Interviewer: The target is an NTP pyrophosphohydrolase from Bacillales. Its site spans strands, loops and helices, mixing charged side chains with tyrosines.

The target sequence is: MAAKKEISAGGVVFRKQGEQLEIQLITDRYGKTSLAKGKMEPGETIEQTALREIREETGLNGRIIQHVDMIAYTYQHPEYGEVDKEVHYYLVEALDGNLQAQIEEIKGVAWHTPEEAWRLQRQGGYDNNDVILNKALSMLGINV

The starting minibinder, 63 residues long, is: MALSKEELRELFKRLARENLERYPQLDGEQRIEVLRAYFRVYRRKYREAFGDDNVSLDDLEDN

A model of the two together, with the target as the first chain:
């Protein structure tokens, strides 16, 4: 049976507060640091998915700056069998909205300095998001 | 032989746990997605067996 393909998208959301950059991070229901993302819906582009998921999960409208990277892996799903999963991450500038956790899977969402965001990701995030956050920070001119 | 309510719940808890343990790379949102997939099958089987579907996702998680 052919593997089902599944595409998700999300991003590293930043804002400029005067001379300072701030990075959005999520605390998920398991207490781990994470990034907003979710599954592509019919009729969406991958970029539209990223922006919609960021809005739905965290309350912010944003604009795509740049593709950061894609993470691919395979897992077994109880209904579909083997799933080939891709997660596309974008660098996203926050435009407006009120930062707020809006879904059950998310316990909290907050703005952090880049150094604090890196520390939180390293201390309590998912290992494969290390490269995503590091690349996003580098795109913003910050080397950690 | 039909499973009791408790036996069905314990079966699906075990199936979900064993699956998720094989894929430690999944993050929390992905784990919830997989868990919800197991819940949908569990709820359907529960309704077929017992005539209602008064169950919750929490039935499938260990605390």
């Amino acid at each position: 049976m052919a593997a089902k393909k599944e595409i998700s998208a999300g991003g590293v959301v930043f804002r400029k507060q005067g001379e300072q950059l701030e990075i959005q991070l999520i605390t998920d229901r398991y207490g781990k640091t994470s990034l907003a993302k979710g599954k592509m819906e019919p009729g969406e582009t991958i970029e539209q998915t990223a922006l919609r998921e960021i809005r739905e999960e965290t309350g912010l409208n944003g604009r795509i700056i740049q593709h950061v990277d894609m993470i691919a892996y395979t897992y077994q799903h109880p209904e579909y069998g083997e799933v080939d999963k891709e997660v596309h991450y974008y660098l996203v500038e926050a435009l407006d909205g009120n930062l707020q956790a809006q879904i059950e899977e998310i316990k909290g969402v907050a703005w952090h300095t880049p150094e604090e965001a890196w520390r939180l990701q390293r201390q309590g995030g998912y290992d494969n998001n290390d490269v995503i956050l590091n690349k996003a920070l580098s795109m913003l001119g910050i080397n950690v | 032989m039909a499973l009791s309510k408790e036996e069905l719940r314990e079966l699906f808890k075990r199936l979900a746990r064993e699956n998720l343990e094989r894929y430690p790379q999944l993050d929390g949102e992905q784990r919830i997605e997989v868990l919800r997939a197991y819940f949908r099958v569990y709820r359907r089987k529960y309704r077929e067996a017992f005539g209602d579907d008064n169950v919750s996702l929490d039935d499938l998680e260990d605390n």

How should we read the outcomes?

Designer: Every structure and effect on binding here is inferred by computation, not measured.

Interviewer: What does p.Leu57Phe do?

Designer: Predicted binding is about the same, so the parent sequence, our best so far, stays. Either side chain at this binder loop position only grazes target Arg29.

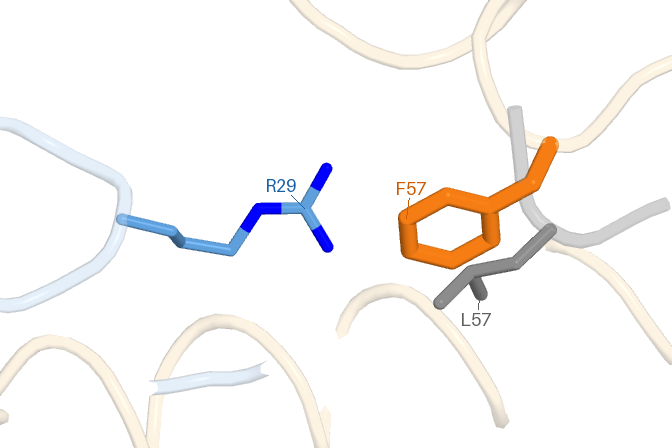
The p.Leu57Phe edit beside target Arg29, with the old side chain gray, the new one orange and the target blue. Each close-up shows one of several predicted models, with close polar atoms joined by dashes; a bond that most other predictions lack is treated as absent in the text.

Interviewer: And p.Asn19Thr, p.Ile32Leu and p.Glu33Asp together?

Designer: This mutant is a comparable predicted binder and is not kept. In the binder's first helix, Thr19 loses the hydrogen bond to target Gln76's backbone. In its second, Leu32 loses contact with target Tyr30, and the shorter Asp33 gives up salt bridges to target Lys39 and Lys85. These losses leave the unchanged outcome unexplained.

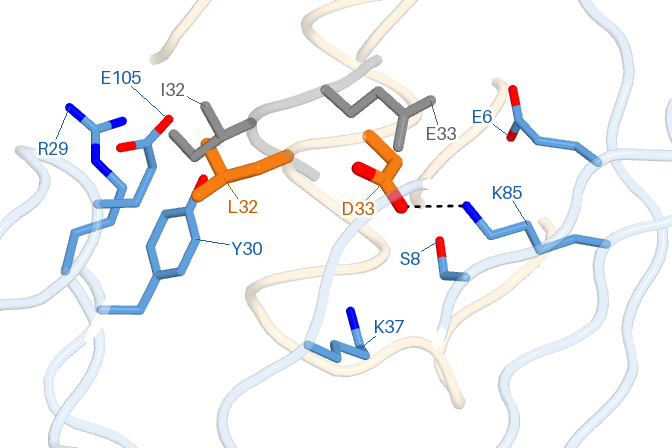
The p.Glu33Asp and p.Ile32Leu edits with target Glu6, Arg29, Tyr30, Lys85 and Glu105.

Interviewer: How does p.Gln30Glu fare?

Designer: It is a better predicted binder and becomes the parent sequence. Binder Gln30, in the second helix, rests against target Lys37 and Tyr73. Glutamate is similar in size but charged, forming salt bridges with target Lys37 and Lys85 and a hydrogen bond with Tyr73. Matching those lysines probably explains the gain.

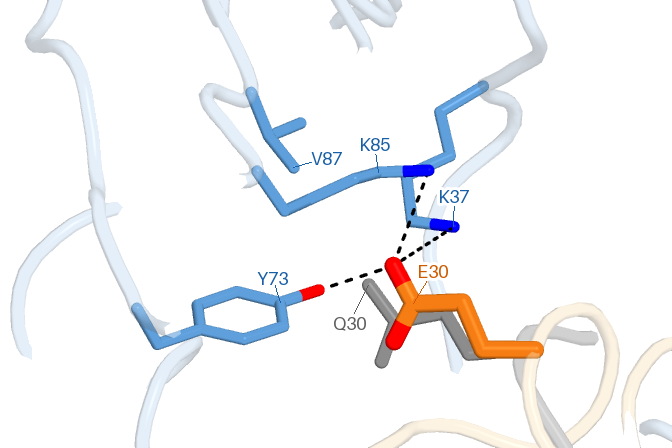
The p.Gln30Glu edit with target Lys37, Tyr73 and Lys85.

Interviewer: What about p.Asn19Tyr, p.Leu35Tyr and p.Arg36Glu?

Designer: They make a poorer predicted binder and are dropped. Binder Tyr19 hydrogen-bonds to the target backbone at Gln76 and His77, and binder Tyr35 settles against target Tyr30. However, reversing the charge at binder position 36 removes its salt bridge to target Glu105, and binder Val34 leaves target Tyr75. The losses may outweigh the gains, though no edit is isolated.

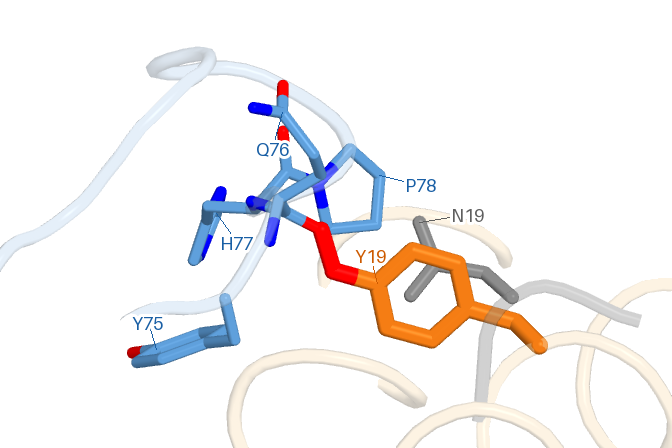
The p.Asn19Tyr edit with target Tyr75, Gln76, His77 and Pro78.

Interviewer: What comes of p.Asp58Ile?

Designer: Predicted binding hardly moves, and the parent sequence stands. Neither residue in this loop holds a target contact. Elsewhere, binder Glu29 loses its salt bridge to target Lys37, and binder Glu61 its hydrogen bond to target Tyr30, without evident cost.

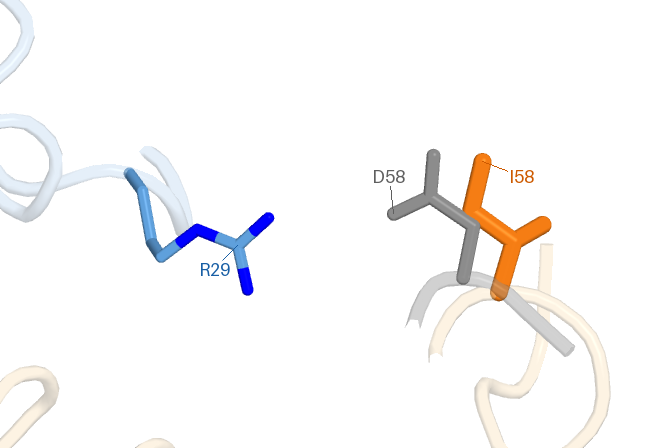
The p.Asp58Ile edit with target Arg29.

Interviewer: And p.Asp27Trp?

Designer: The mutant is a far poorer predicted binder and is discarded. Binder Asp27, in the loop before the second helix, pairs with target Lys37 and lies against Tyr126. Tryptophan removes the charge and adds bulk, either of which might matter, but the modelled placement is too uncertain to describe new contacts.

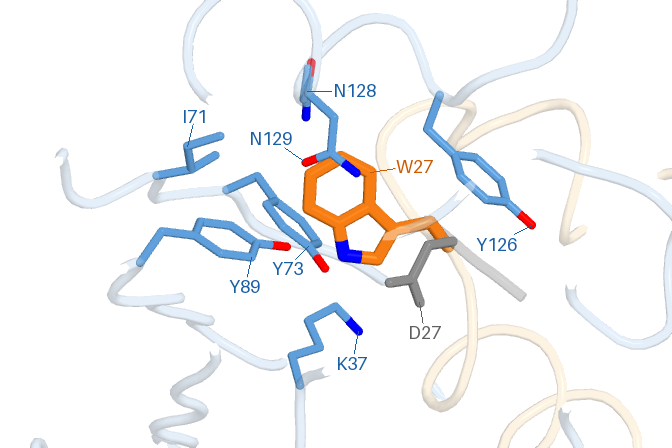
The p.Asp27Trp edit with target Lys37, Tyr73 and Tyr126.

Interviewer: What happens with p.Arg31Glu?

Designer: It is neither a better nor a poorer predicted binder, so arginine stays. At this second-helix position, arginine only brushes target Tyr30, while glutamate sits against it. Binder Glu61 meanwhile loses its hydrogen bond to that tyrosine, perhaps an even trade.

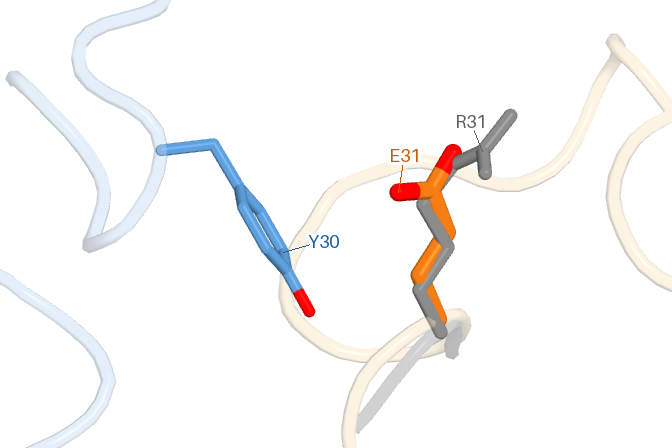
The p.Arg31Glu edit with target Tyr30.

Interviewer: How about p.Asp58Glu?

Designer: Predicted binding is level with the parent sequence, which is retained. The longer acid still finds no lasting partner, and binder Glu61 again loses its bond to target Tyr30. As with isoleucine, this position seems peripheral.

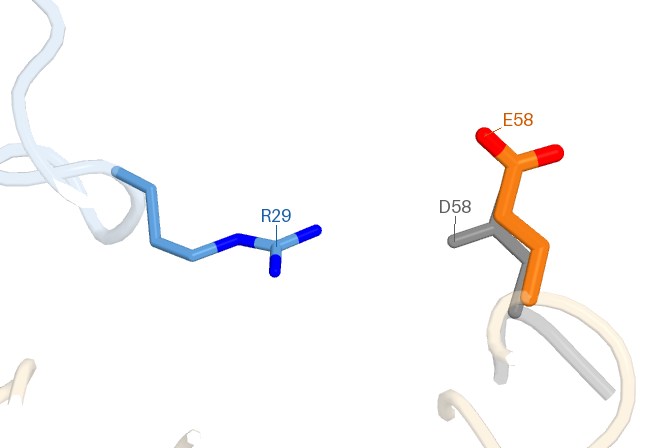
The p.Asp58Glu edit with target Arg29.

Interviewer: And p.Gln25Met?

Designer: This gives a better predicted binder, our new parent sequence. Both residues lie against target Tyr73 from the binder's loop. Methionine forfeits a hydrogen bond to target Thr74's backbone, and binder Glu29 loses its salt bridge to target Lys37. A flexible, nonpolar side chain may suit the aromatic ring better, although the contacts alone do not explain the gain.

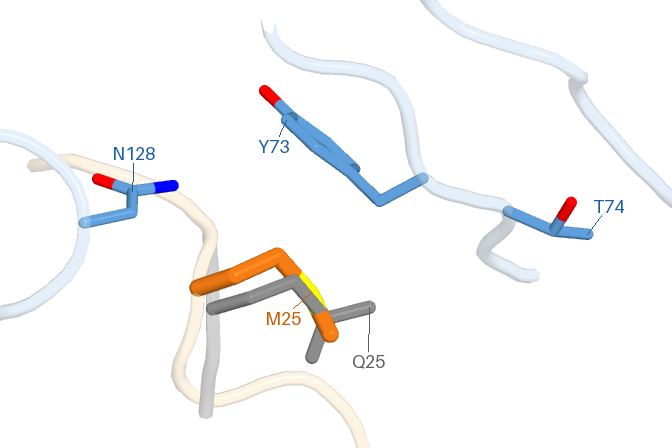
The p.Gln25Met edit with target Tyr73, Thr74 and Asn128.

Interviewer: What does p.Leu26Val do?

Designer: It yields a far poorer predicted binder, so leucine stays. In that same loop, binder Leu26 spans target Tyr73 and Tyr75, whereas valine reaches only Tyr73. Binder Gly28 also loses a backbone hydrogen bond to target Asp28. Being hydrophobic is apparently insufficient here without leucine's reach.

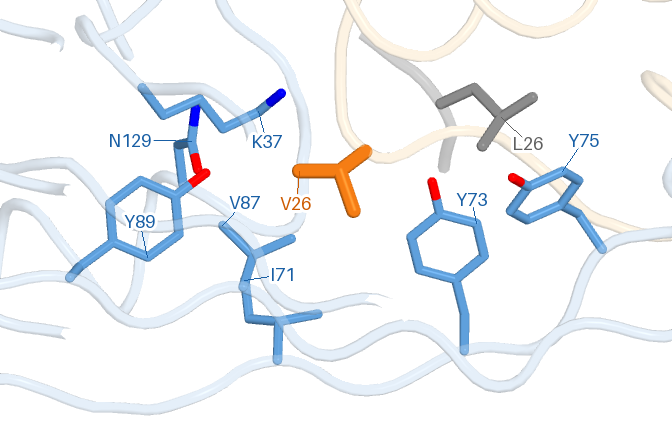
The p.Leu26Val edit with target Tyr73, Tyr75 and Val87.

Interviewer: What if p.Leu26Val comes with p.Glu33Arg and p.Ala37Leu?

Designer: That too is a far poorer predicted binder and is set aside. Binder Val26 touches target Tyr73 and Asn128 but misses Tyr75, which binder Arg33 and Leu37 now contact. Arg33 exchanges a salt bridge with target Lys39 for one with Glu6, but sits near the target's positive Lys85. Binder Arg40 also loses target Glu79. The new contacts seem unable to replace the old.

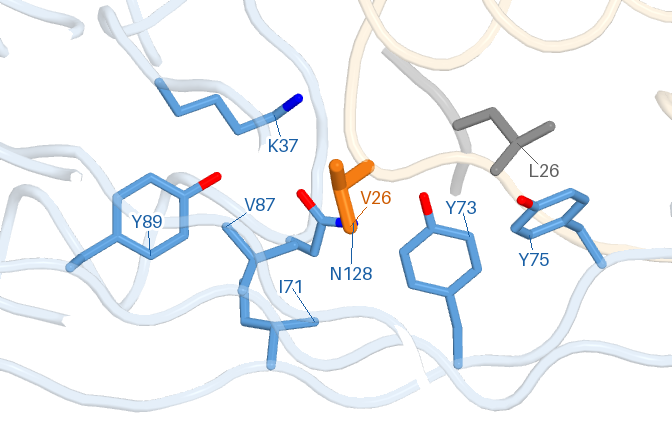
The p.Leu26Val edit with target Tyr73, Tyr75 and Asn128.

Interviewer: How do p.Glu30Asn, p.Glu33Asp and p.Arg36Lys fare?

Designer: The result is a much poorer predicted binder, and none is carried forward. Binder Asn30 lacks the salt bridges to target Lys37 and Lys85, which binder Asp33 takes over. Binder Lys36 scarcely reaches target Glu105, where arginine pairs with both Glu104 and Glu105. The binder also shifts, with its Met25 leaving target Tyr73 and its Leu26 leaving target Tyr75. That rearrangement may be costly, but cannot be pinned on one edit.

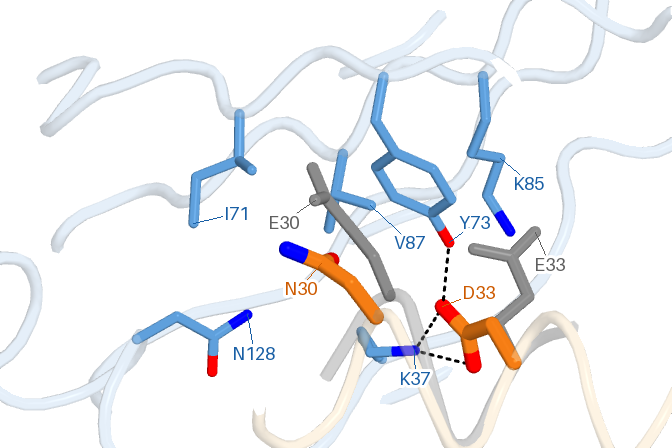
The p.Glu30Asn and p.Glu33Asp edits with target Lys37, Tyr73 and Lys85, the old binder overlaid on the new pose.

Interviewer: And p.Leu26Ser, p.Glu29Lys and p.Glu30Gln?

Designer: This mutant is a far poorer predicted binder, so the parent sequence holds. Binder Lys29 turns a likely repulsion from target Glu57 into salt bridges with Glu53 and Glu57. Yet the binder's small Ser26 largely loses target Tyr73 and Tyr75, its Met25 leaves Tyr73, and its Gln30 offers hydrogen bonds without charge pairing. Any benefit from the lysine appears overwhelmed.

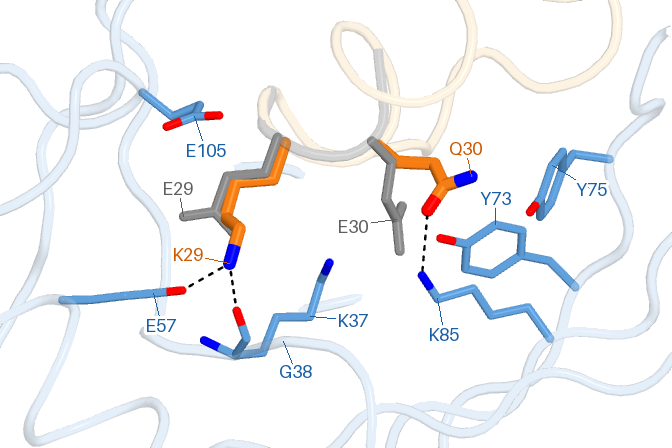
The p.Glu29Lys and p.Glu30Gln edits with target Lys37, Glu57, Tyr73 and Lys85.

Interviewer: What about p.Glu30Gln alone?

Designer: It is a poorer predicted binder, and glutamate stays. Binder Gln30 keeps the hydrogen bond and packing with target Tyr73 but loses the salt bridges to Lys37 and Lys85. Binder Glu29 regains target Lys37 without making up the difference, which suggests the charge belongs at position 30.

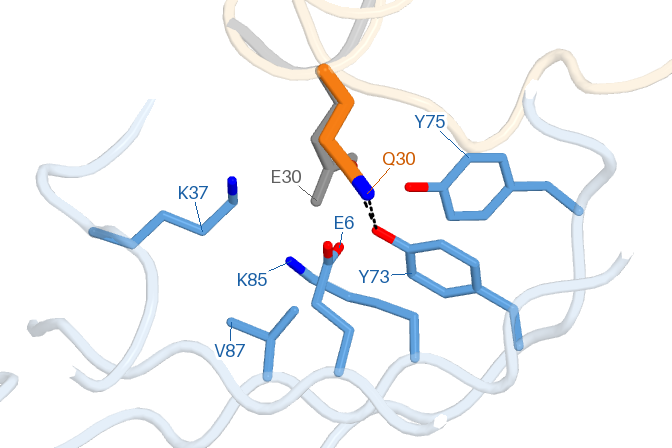
The p.Glu30Gln edit with target Lys37, Tyr73 and Lys85.

Interviewer: What comes of p.Glu33Asp, p.Val41Ile and p.Glu48Ala?

Designer: Together they give a far better predicted binder, which becomes the parent sequence. All lie in the second helix. Binder Asp33 keeps the salt bridge to target Lys39, adds a hydrogen bond to His77 and no longer crowds the target's negative Glu6. Binder Ile41 reaches target Pro78, where valine has no stable contact, and binder Glu29 trades contact with target Glu105 for pairing with Lys37. Position 48 engages the target in neither form. Reduced repulsion and added packing are plausible causes, but their shares are unknown.

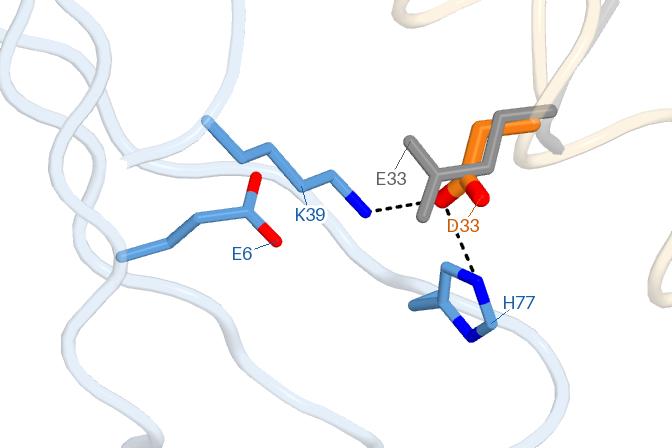
The p.Glu33Asp edit with target Glu6, Lys39 and His77.

Interviewer: And p.Asn19Val, p.Arg36Glu and p.Ile41Val?

Designer: They produce a far poorer predicted binder and are dropped. Binder Val19 has no amide to hydrogen-bond with target Gln76's backbone, binder Glu36 loses the salt bridge to target Glu105, and binder Val41 falls short of target Pro78. Any of these losses could contribute.

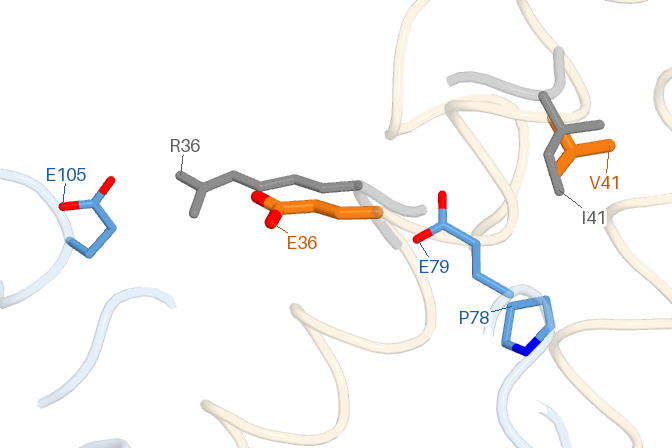
The p.Arg36Glu and p.Ile41Val edits with target Pro78, Glu79 and Glu105.

Interviewer: Which design is best overall?

Designer: The one carrying p.Gln25Met, p.Gln30Glu, p.Glu33Asp, p.Val41Ile and p.Glu48Ala. It is a far better predicted binder than the start, with a confidently modelled interface.

Its sequence is: MALSKEELRELFKRLARENLERYPMLDGEERIDVLRAYFRIYRRKYRAAFGDDNVSLDDLEDN

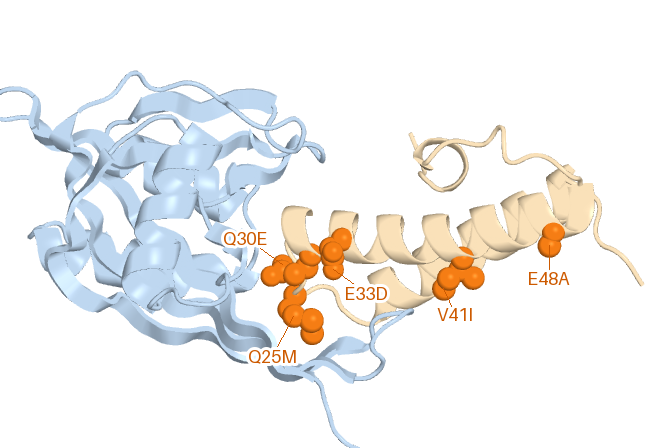
The final complex, with the target pale blue, the binder pale orange and side chains that differ from the start as orange spheres.

Interviewer: What does this target want from a binder?

Designer: The predictions favor nonpolar side chains with reach in the binder's loop: Met25 against target Tyr73, and Leu26 across Tyr73 and Tyr75. They also favor acids facing the target's lysines, with binder Asp27 at Lys37 and binder Glu30 at Lys37 and Lys85. Single edits support each of these.

With less certainty, because the edits come in groups, they favor a short acid at binder position 33 near target Lys39, isoleucine at 41 against target Pro78, arginine at 36 facing target Glu105, and a hydrogen-bonding side chain at 19. Binder positions 31, 57 and 58 seem indifferent to the substitutions tried. The predictions argue against shortening binder Leu26, putting a bulky aromatic at 27, neutralizing Glu30 and, probably, making position 36 acidic.